# Shaping a minibinder against the thioesterase YbgC

YbgC is a bacterial acyl-CoA thioesterase. The site considered here combined a β-strand available for backbone pairing with an adjacent surface of helices and strands, where hydrophobic and charged side chains mingled.

Target sequence: MSDAMPANAGNPFQWPVRVYWEDTDAGGVVYHASYLRFMERARSEWLRAMGINQSLVKESTGLAFLVREMQIDFLRAALLDDELSVSVEIKERRAASILFAQTIRRADGAELIRAKVRVACVDIHRMRPVQIPADLIPGLPPKN

Starting binder, 72 residues: SDDLVSVEILSENSVVVRFDLDDDKSFFSRFEGKSDDEIVEFLKDFFRNLNEMGADVARYLIRQQLDVLLKR

Folding the sequences together gives this model.
């Protein structure tokens, strides 16, 4: 059964991650920055599931999505070999940004990370935020 | 303003990082034309007053955005 259930608020988009040595210190404890990489991968896969290839968007339009603001709570550590699930949920959309809620859970159900991530649409040549083109990402909620 | 990036430590295990991306005060426009050495020197002082968690998060986000915008 697909986990994509649009009417079920308890099942946002999820992306699986296995913890490897590269993600951890010598003791097998995941680095703070590794969780940010996991969350970024999940947002990228969320876009890909909607048919959006970020490299093609950058190449054709000069636009990229960059973090404007991140609030992150580190609740419990992940360890080497853990199986994690990274969620992605849109909480709000503005003209030039999207606010995501993300959580990382271990396979045993433990909540490890809770985050709010605001991502801005940026023109990489002008190095400034610009309005998200109306048809770039299908299914976005209305602007705030 | 001199607040190119702000880091607010909410608790030992919680942080907010925010970038000024607006107009001529955007974080990245201040690094346009700067050498890697100049960028490293600016960031060195920035990280001195953060706890380990906050510094790790901020360093990752700053590097990621610089890599995208400045093409390394």
């Amino acid at each position: 059964m697909s986990d994509a259930m649009p009417a079920n608020a308890g099942n946002p988009f999820q992306w699986p991650v296995r913890v490897y040595w590269e993600d951890t210190d010598a003791g097998g404890v995941v680095y703070h920055a590794s969780y940010l990489r996991f969350m970024e991968r999940a947002r990228s896969e969320w876009l890909r599931a909607m048919g959006i290839n970020q490299s093609l968007v950058k190449e054709s339009t000069g636009l990229a999505f960059l973090v404007r603001e991140m609030q992150i709570d580190f609740l419990r550590a992940a360890l080497l070999d853990d199986e994690l699930s990274v969620s992605v949920e849109i909480k709000e959309r503005r003209a030039a940004s999207i606010l995501f809620a993300q959580t990382i859970r271990r396979a045993d159900g433990a909540e490890l990370i809770r985050a709010k991530v605001r991502v801005a649409c940026v023109d990489i040549h002008r190095m400034r935020p610009v309005q998200i083109p109306a048809d770039l990402i299908p299914g976005l909620p209305p602007k705030n | 303003s001199d607040d190119l990036v702000s880091v607010e430590i909410l608790s030992e295990n919680s942080v907010v990082v925010r970038f000024d991306l607006d107009d001529d005060k955007s974080f990245f426009s201040r690094f346009e034309g700067k050498s890697d050495d100049e960028i490293v020197e600016f960031l060195k002082d920035f990280f001195r007053n953060l706890n380990e968690m906050g510094a790790d998060v901020a360093r990752y986000l700053i590097r990621q955005q610089l890599d995208v915008l400045l093409k390394r």

In the starting design, the binder's second strand and the residue before it hydrogen-bonded to the backbone of target Arg68, Met70, Ile72 and Phe74. Its third helix lay across target His32, Leu36, Glu40 and Leu66. All structures were predicted and all binding outcomes inferred from them; nothing was measured.

Each round applied a pair of swaps to the running best, so their individual effects could only be inferred. Swaps were carried forward only where stated. Below, residues belong to the binder unless identified as the target's.

## Round 1: p.Arg18Glu and p.Phe19Asn

Together, p.Arg18Glu and p.Phe19Asn in the second strand were expected to reduce affinity. Arg18 had formed a salt bridge with target Glu69, whereas glutamate only grazed it, plausibly because like charges repel. Asn19 preserved the backbone hydrogen bond to target Arg68.

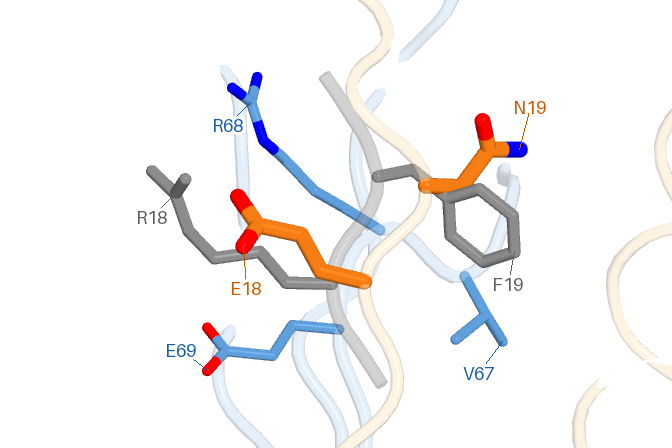
The p.Arg18Glu and p.Phe19Asn swaps beside target Val67, Arg68 and Glu69, with old side chains gray, new ones orange and target residues blue. Here and below, any dashes link polar atoms that lie close in one sampled model; some don't hold up in repeat predictions, and the text doesn't count them.

## Round 2: p.Ser29Ala and p.Leu70Tyr

With p.Ser29Ala in the first helix and p.Leu70Tyr in the third, the design was far less likely to bind, by the model. Both original residues had merely brushed target Met127. The variant could not be placed reliably, leaving the large effect unexplained.

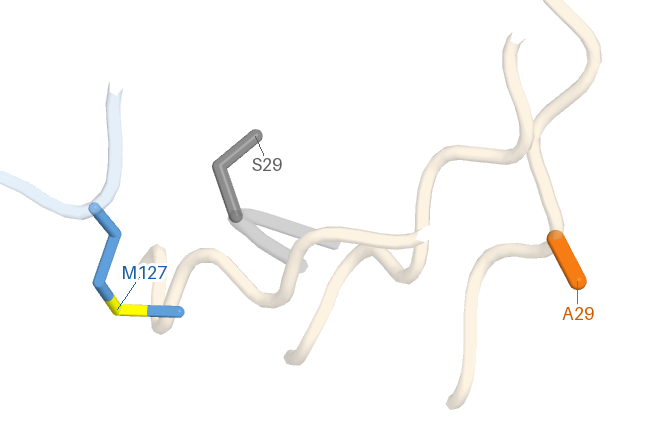
The p.Ser29Ala swap near target Met127, overlaid on the earlier design's pose.

## Round 3: p.Val15Ile and p.Phe28Glu

Combining p.Val15Ile and p.Phe28Glu was predicted to be damaging. On the second strand, Ile15 kept its backbone bond to target Ile72 and added packing there, but Val57 lost contact with that residue, suggesting crowding. In the first helix, Glu28 gave up phenylalanine's faint contact with target Met127.

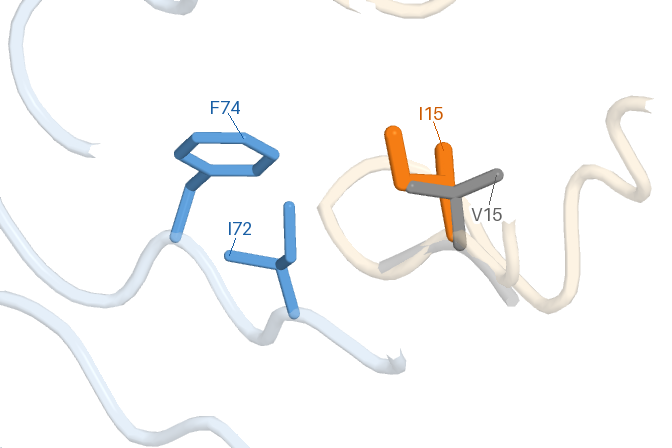
The p.Val15Ile swap beside target Ile72 and Phe74.

## Round 4: p.Arg18Met and p.Ser29Val

A large reduction in affinity was expected from p.Arg18Met with p.Ser29Val. No dependable complex emerged for comparing contacts. Uncharged methionine could not have reproduced the salt bridge to target Glu69, although replacing Ser29 may also have mattered.

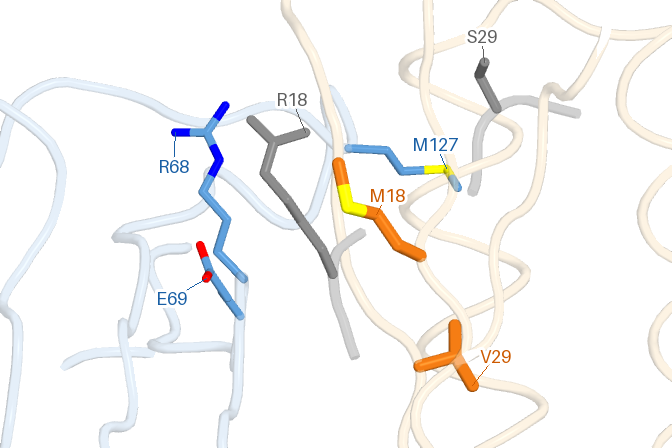
The p.Arg18Met and p.Ser29Val swaps overlaid on the earlier pose, with target Arg68, Glu69 and Met127.

## Round 5: p.Val17Ala and p.Arg18Leu

The strand swaps p.Val17Ala and p.Arg18Leu were predicted to be severely damaging. Ala17 retained the backbone bond to target Met70. Leu18 rested against target Arg68 and Glu69 but lacked arginine's charge, again suggesting that this position suited a positive side chain.

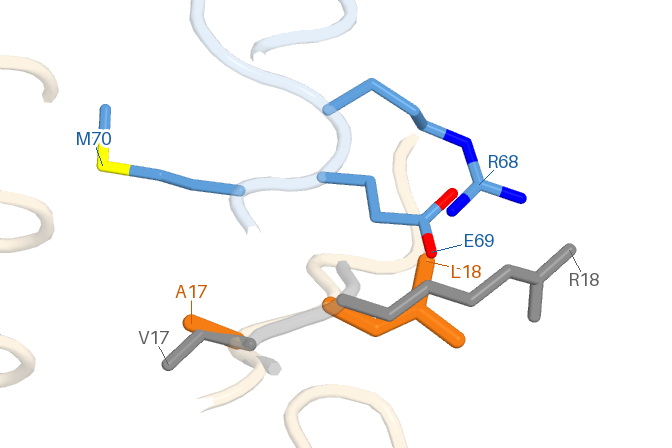
The p.Val17Ala and p.Arg18Leu swaps opposite target Arg68, Glu69 and Met70.

## Round 6: p.Asp22Leu and p.Gln64Tyr

Introducing p.Asp22Leu in a loop and p.Gln64Tyr in the third helix was expected to enhance affinity, and both entered the running best. Leu22 gave up aspartate's salt bridge to target Arg68, while Tyr64 replaced a hydrogen bond to target Glu40 with packing.

Along the helix, Asp56 gained a hydrogen bond to the backbone of target Ala33, and the Val68 backbone gained one to target Lys58. The broad aromatic ring may have seated the helix better, outweighing the polar contacts lost.

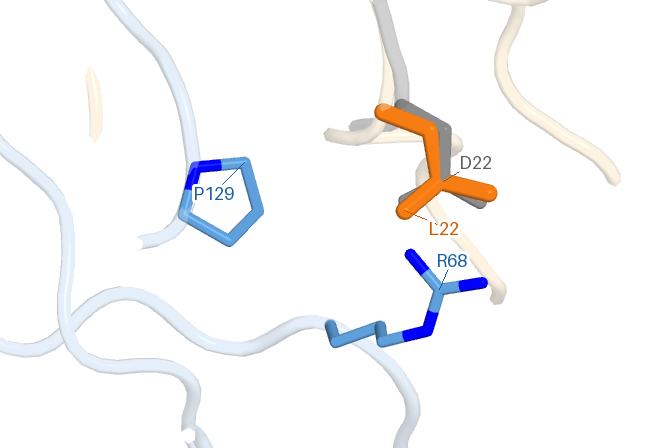
The p.Asp22Leu swap near target Arg68 and Pro129.

## Round 7: p.Phe28Tyr and p.Met53Arg

By the model, p.Phe28Tyr and p.Met53Arg made binding less likely than for the new running best. Tyr28 scarcely reached target Met127. In the third helix, Arg53 lay against target His32 and Phe74 as methionine had, but Asn13 lost its packing with the latter. A charge may have been unwelcome beside these rings.

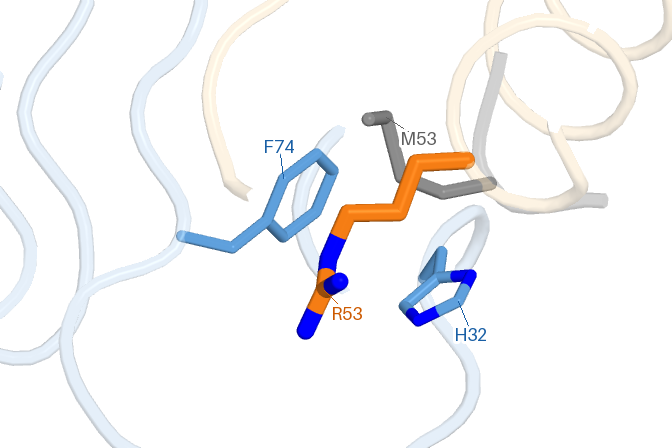
The p.Met53Arg swap beside target His32 and Phe74.

## Round 8: p.Asn13Glu and p.Phe19Tyr

The pair p.Asn13Glu and p.Phe19Tyr was expected to reduce affinity sharply. Loop residue 13 kept its contacts with target Phe74, and residue 19 its backbone bond to target Arg68. Asp56 stopped packing against target His32, but that hardly explained so large a change.

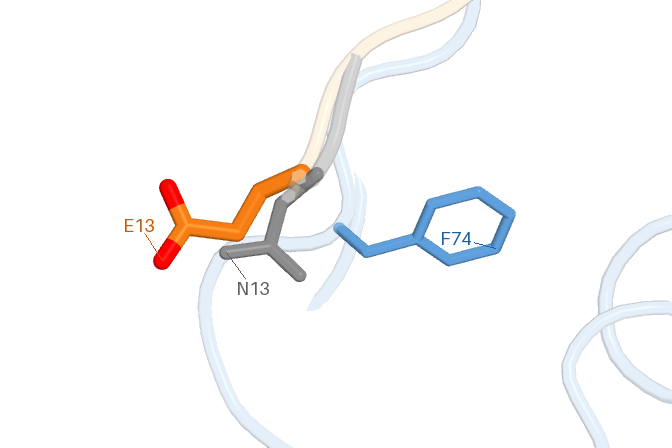
The p.Asn13Glu swap next to target Phe74.

## Round 9: p.Val16Thr and p.Leu21Phe

The swaps p.Val16Thr and p.Leu21Phe were predicted to be tolerated, leaving the running best unchanged. Threonine, similar in shape to valine, maintained packing against target Glu69 and Gln71. In the loop, Phe21 lost leucine's contacts with target Arg68 and Pro129, while Leu22 picked up the former, perhaps compensating. The Arg18 salt bridge also disappeared, suggesting that the bridge itself was dispensable.

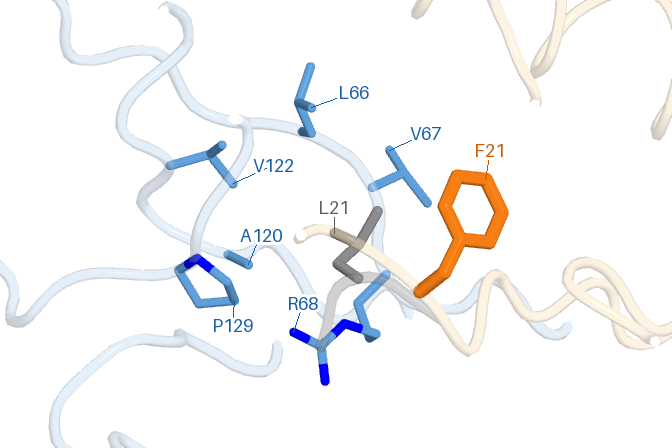
The p.Leu21Phe swap with target residues including Leu66, Arg68, Val122 and Pro129.

## Round 10: p.Val15His and p.Tyr64His

A design carrying p.Val15His and p.Tyr64His was much less likely to bind, by the model. His15 kept the backbone bond to target Ile72, and His64 still touched target Glu40. However, Ser14 lost packing with target Asp73, Asp56 with target His32, and the Lys71 backbone lost a hydrogen bond to target Lys58. The polar rings may have unsettled both strand and helix.

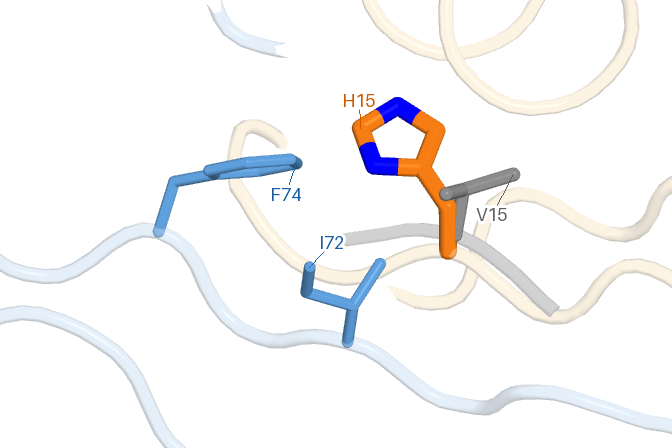
The p.Val15His swap near target Ile72 and Phe74.

## Round 11: p.Gln65Met and p.Val68Gln

Late in the third helix, p.Gln65Met and p.Val68Gln were predicted to be damaging. Gln68 preserved valine's contacts. Met65 still lay against target Leu66 but lost the packing and the hydrogen bond at target Val67. Methionine's side chain has no donor to offer that backbone, a plausible cause of the decline.

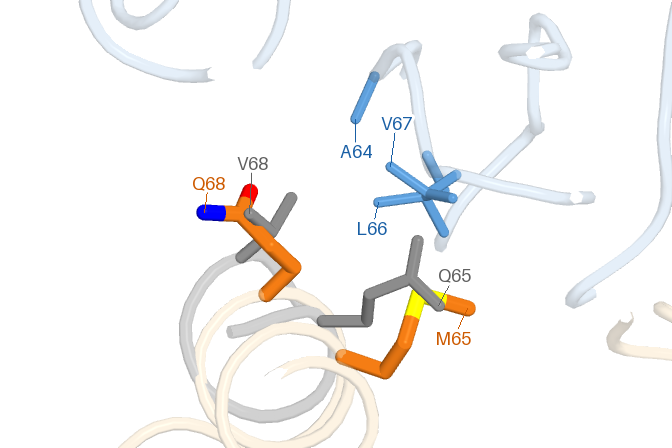
The p.Gln65Met and p.Val68Gln swaps beside target Ala64, Leu66 and Val67.

## Round 12: p.Asp23Gln and p.Val57Ala

Little change in affinity was expected from p.Asp23Gln and p.Val57Ala, and neither was kept. Loop position 23 remained peripheral. The smaller Ala57 still met target Leu36 but no longer reached target Ile72 or Phe74. New packing between Val15 and target Ile72 may have offset the loss.

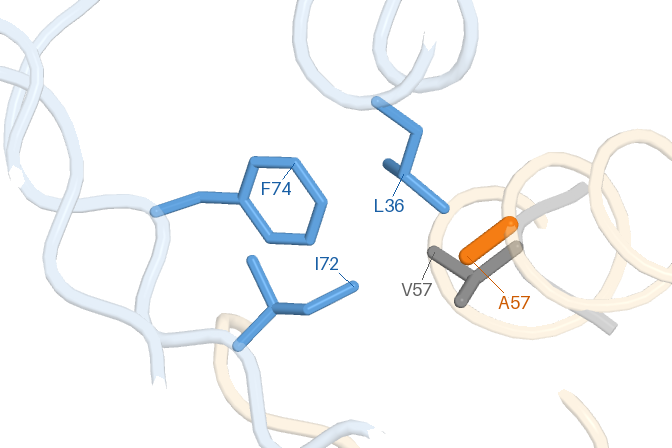
The p.Val57Ala swap among target Leu36, Ile72 and Phe74.

## Round 13: p.Val15Leu and p.Met53Arg

Pairing p.Val15Leu with p.Met53Arg was predicted to be highly damaging. Leu15 added packing against target Ile72 and Phe74, and Arg53 hydrogen-bonded to target His32. Yet the neighboring Asn13, Ser14 and Asp56 all lost packing, so the new side chains apparently gained contacts at the expense of the surrounding fit.

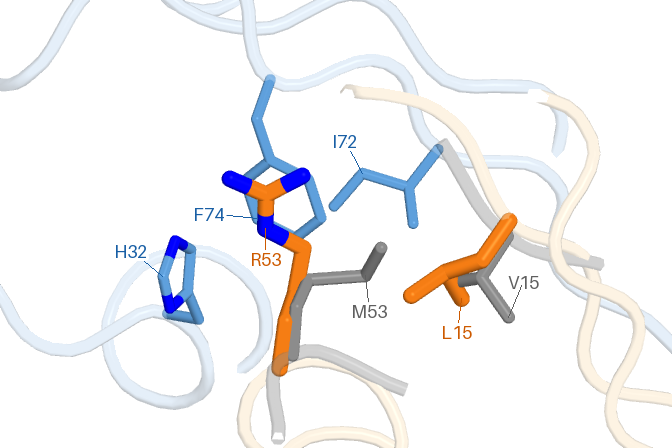
The p.Val15Leu and p.Met53Arg swaps with target His32, Ile72 and Phe74.

## Round 14: p.Asn13Phe and p.Met53His

Binding became far less likely, by the model, after p.Asn13Phe and p.Met53His. Phe13 held the backbone bond to target Phe74 but lost asparagine's packing. His53 added a hydrogen bond to target His32, while Ser14 and Asp56 again lost packing. This end of the interface seemed to accommodate the new rings poorly.

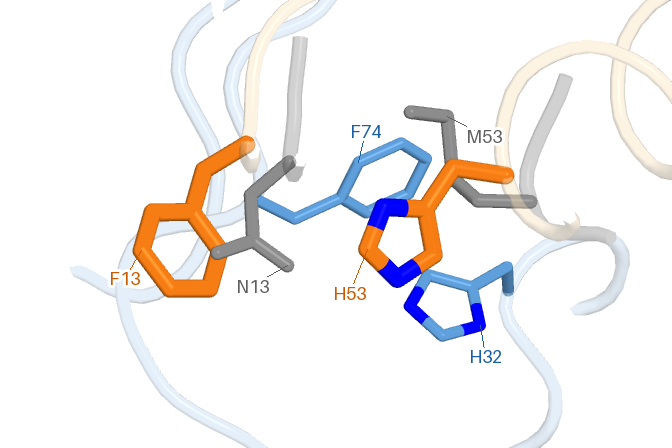
The p.Asn13Phe and p.Met53His swaps around target His32 and Phe74.

## Round 15: p.Arg18Lys and p.Leu22Ile

The combination of p.Arg18Lys and p.Leu22Ile was predicted to be tolerated, without displacing the running best. Ile22 stayed at the margin of the interface. Lys18 lay against target Glu69 without a salt bridge. Taken with the glutamate, methionine and leucine variants, this suggested that positive charge mattered more than a particular bond.

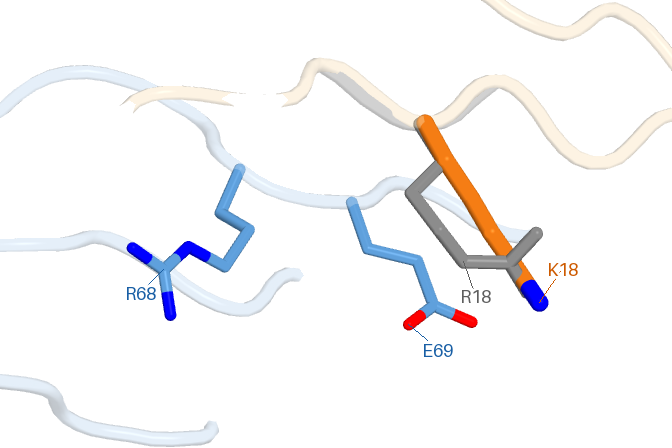
The p.Arg18Lys swap opposite target Arg68 and Glu69.

## Round 16: p.Phe28Met and p.Met53Glu

Together, p.Phe28Met and p.Met53Glu were expected to reduce affinity greatly. Position 28 made no lasting target contact before or after. Glu53 still touched target His32, but both it and Asn13 lost packing with target Phe74, consistent with that ring preferring a nonpolar partner at position 53.

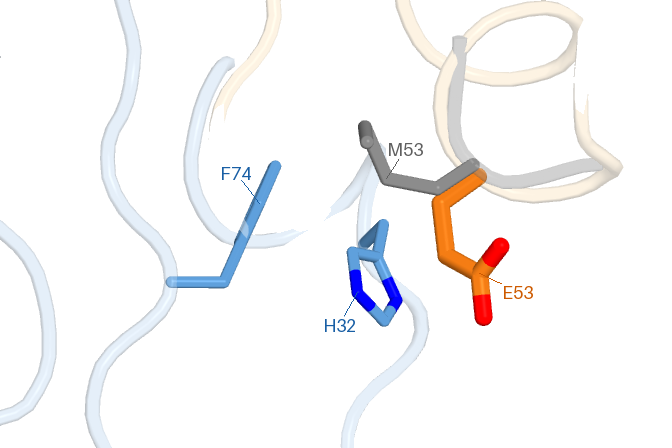
The p.Met53Glu swap near target His32 and Phe74.

## Round 17: p.Phe28Lys and p.Gln65Asn

The swaps p.Phe28Lys and p.Gln65Asn were predicted to be advantageous, and this variant became the running best. Lys28 packed against target Met127, where phenylalanine had made no stable contact. The shorter Asn65 kept the packing with target Leu66 and the hydrogen bond to the backbone of target Val67.

Meanwhile, Tyr64 gained packing with target Val67, and Phe19 with target Arg68. The compact amide may have let the helix settle while flexible lysine extended the interface, although neither was tested alone.

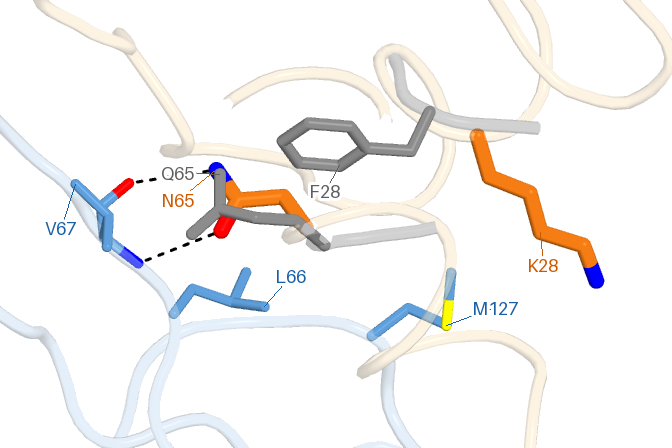
The p.Phe28Lys and p.Gln65Asn swaps with target Leu66, Val67 and Met127.

## Round 18: p.Lys25Thr and p.Met53Ile

With p.Lys25Thr and p.Met53Ile, the design was about as likely to bind, by the model, and the running best stood. Position 25, in the first helix, still only skimmed target Met127. Ile53 reproduced methionine's packing against target His32 and Phe74, supporting a preference for hydrophobic side chains there.

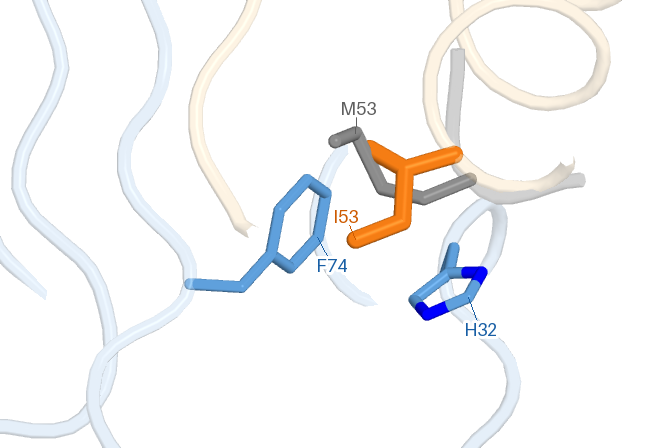
The p.Met53Ile swap beside target His32 and Phe74.

## The resulting design

The overall best came from round 17 and carried p.Asp22Leu, p.Phe28Lys, p.Gln64Tyr and p.Gln65Asn. By the model, it was far more likely to bind than the starting design, and its interface was predicted with confidence.

Final sequence: SDDLVSVEILSENSVVVRFDLLDDKSFKSRFEGKSDDEIVEFLKDFFRNLNEMGADVARYLIRYNLDVLLKR

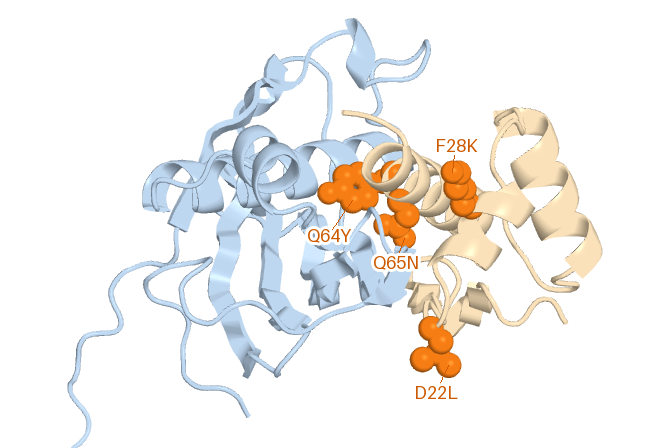
The whole final complex, with the target pale blue, the binder pale orange and side chains that differ from the start as orange spheres.

## What YbgC wanted from a binder

The predictions favored backbone pairing from binder positions 13, 15, 17 and 19 to target Phe74, Ile72, Met70 and Arg68, respectively. Along this stretch they preferred asparagine at 13, compact valine at 15, and arginine or lysine at 18, facing target Glu69.

On the third helix, they favored methionine or isoleucine at 53, against target His32 and Phe74, and an amide at 65 to hydrogen-bond with the backbone of target Val67. Tyr60 and Leu61 covered target Leu36 but were never varied, and position 57 accepted valine or alanine. Tyrosine at 64, against target Glu40, and lysine at 28, against target Met127, each belonged to a favored pair.

The predictions argued against larger residues at 15, neutral or acidic ones at 18, charged or polar ones at 53, and loss of the donor at 65. Replacing Phe19 or Ser29 also accompanied poorer predictions, for reasons the contacts left unclear. Because every swap had a partner, these preferences remained inferences, best supported where different substitutions at one position agreed.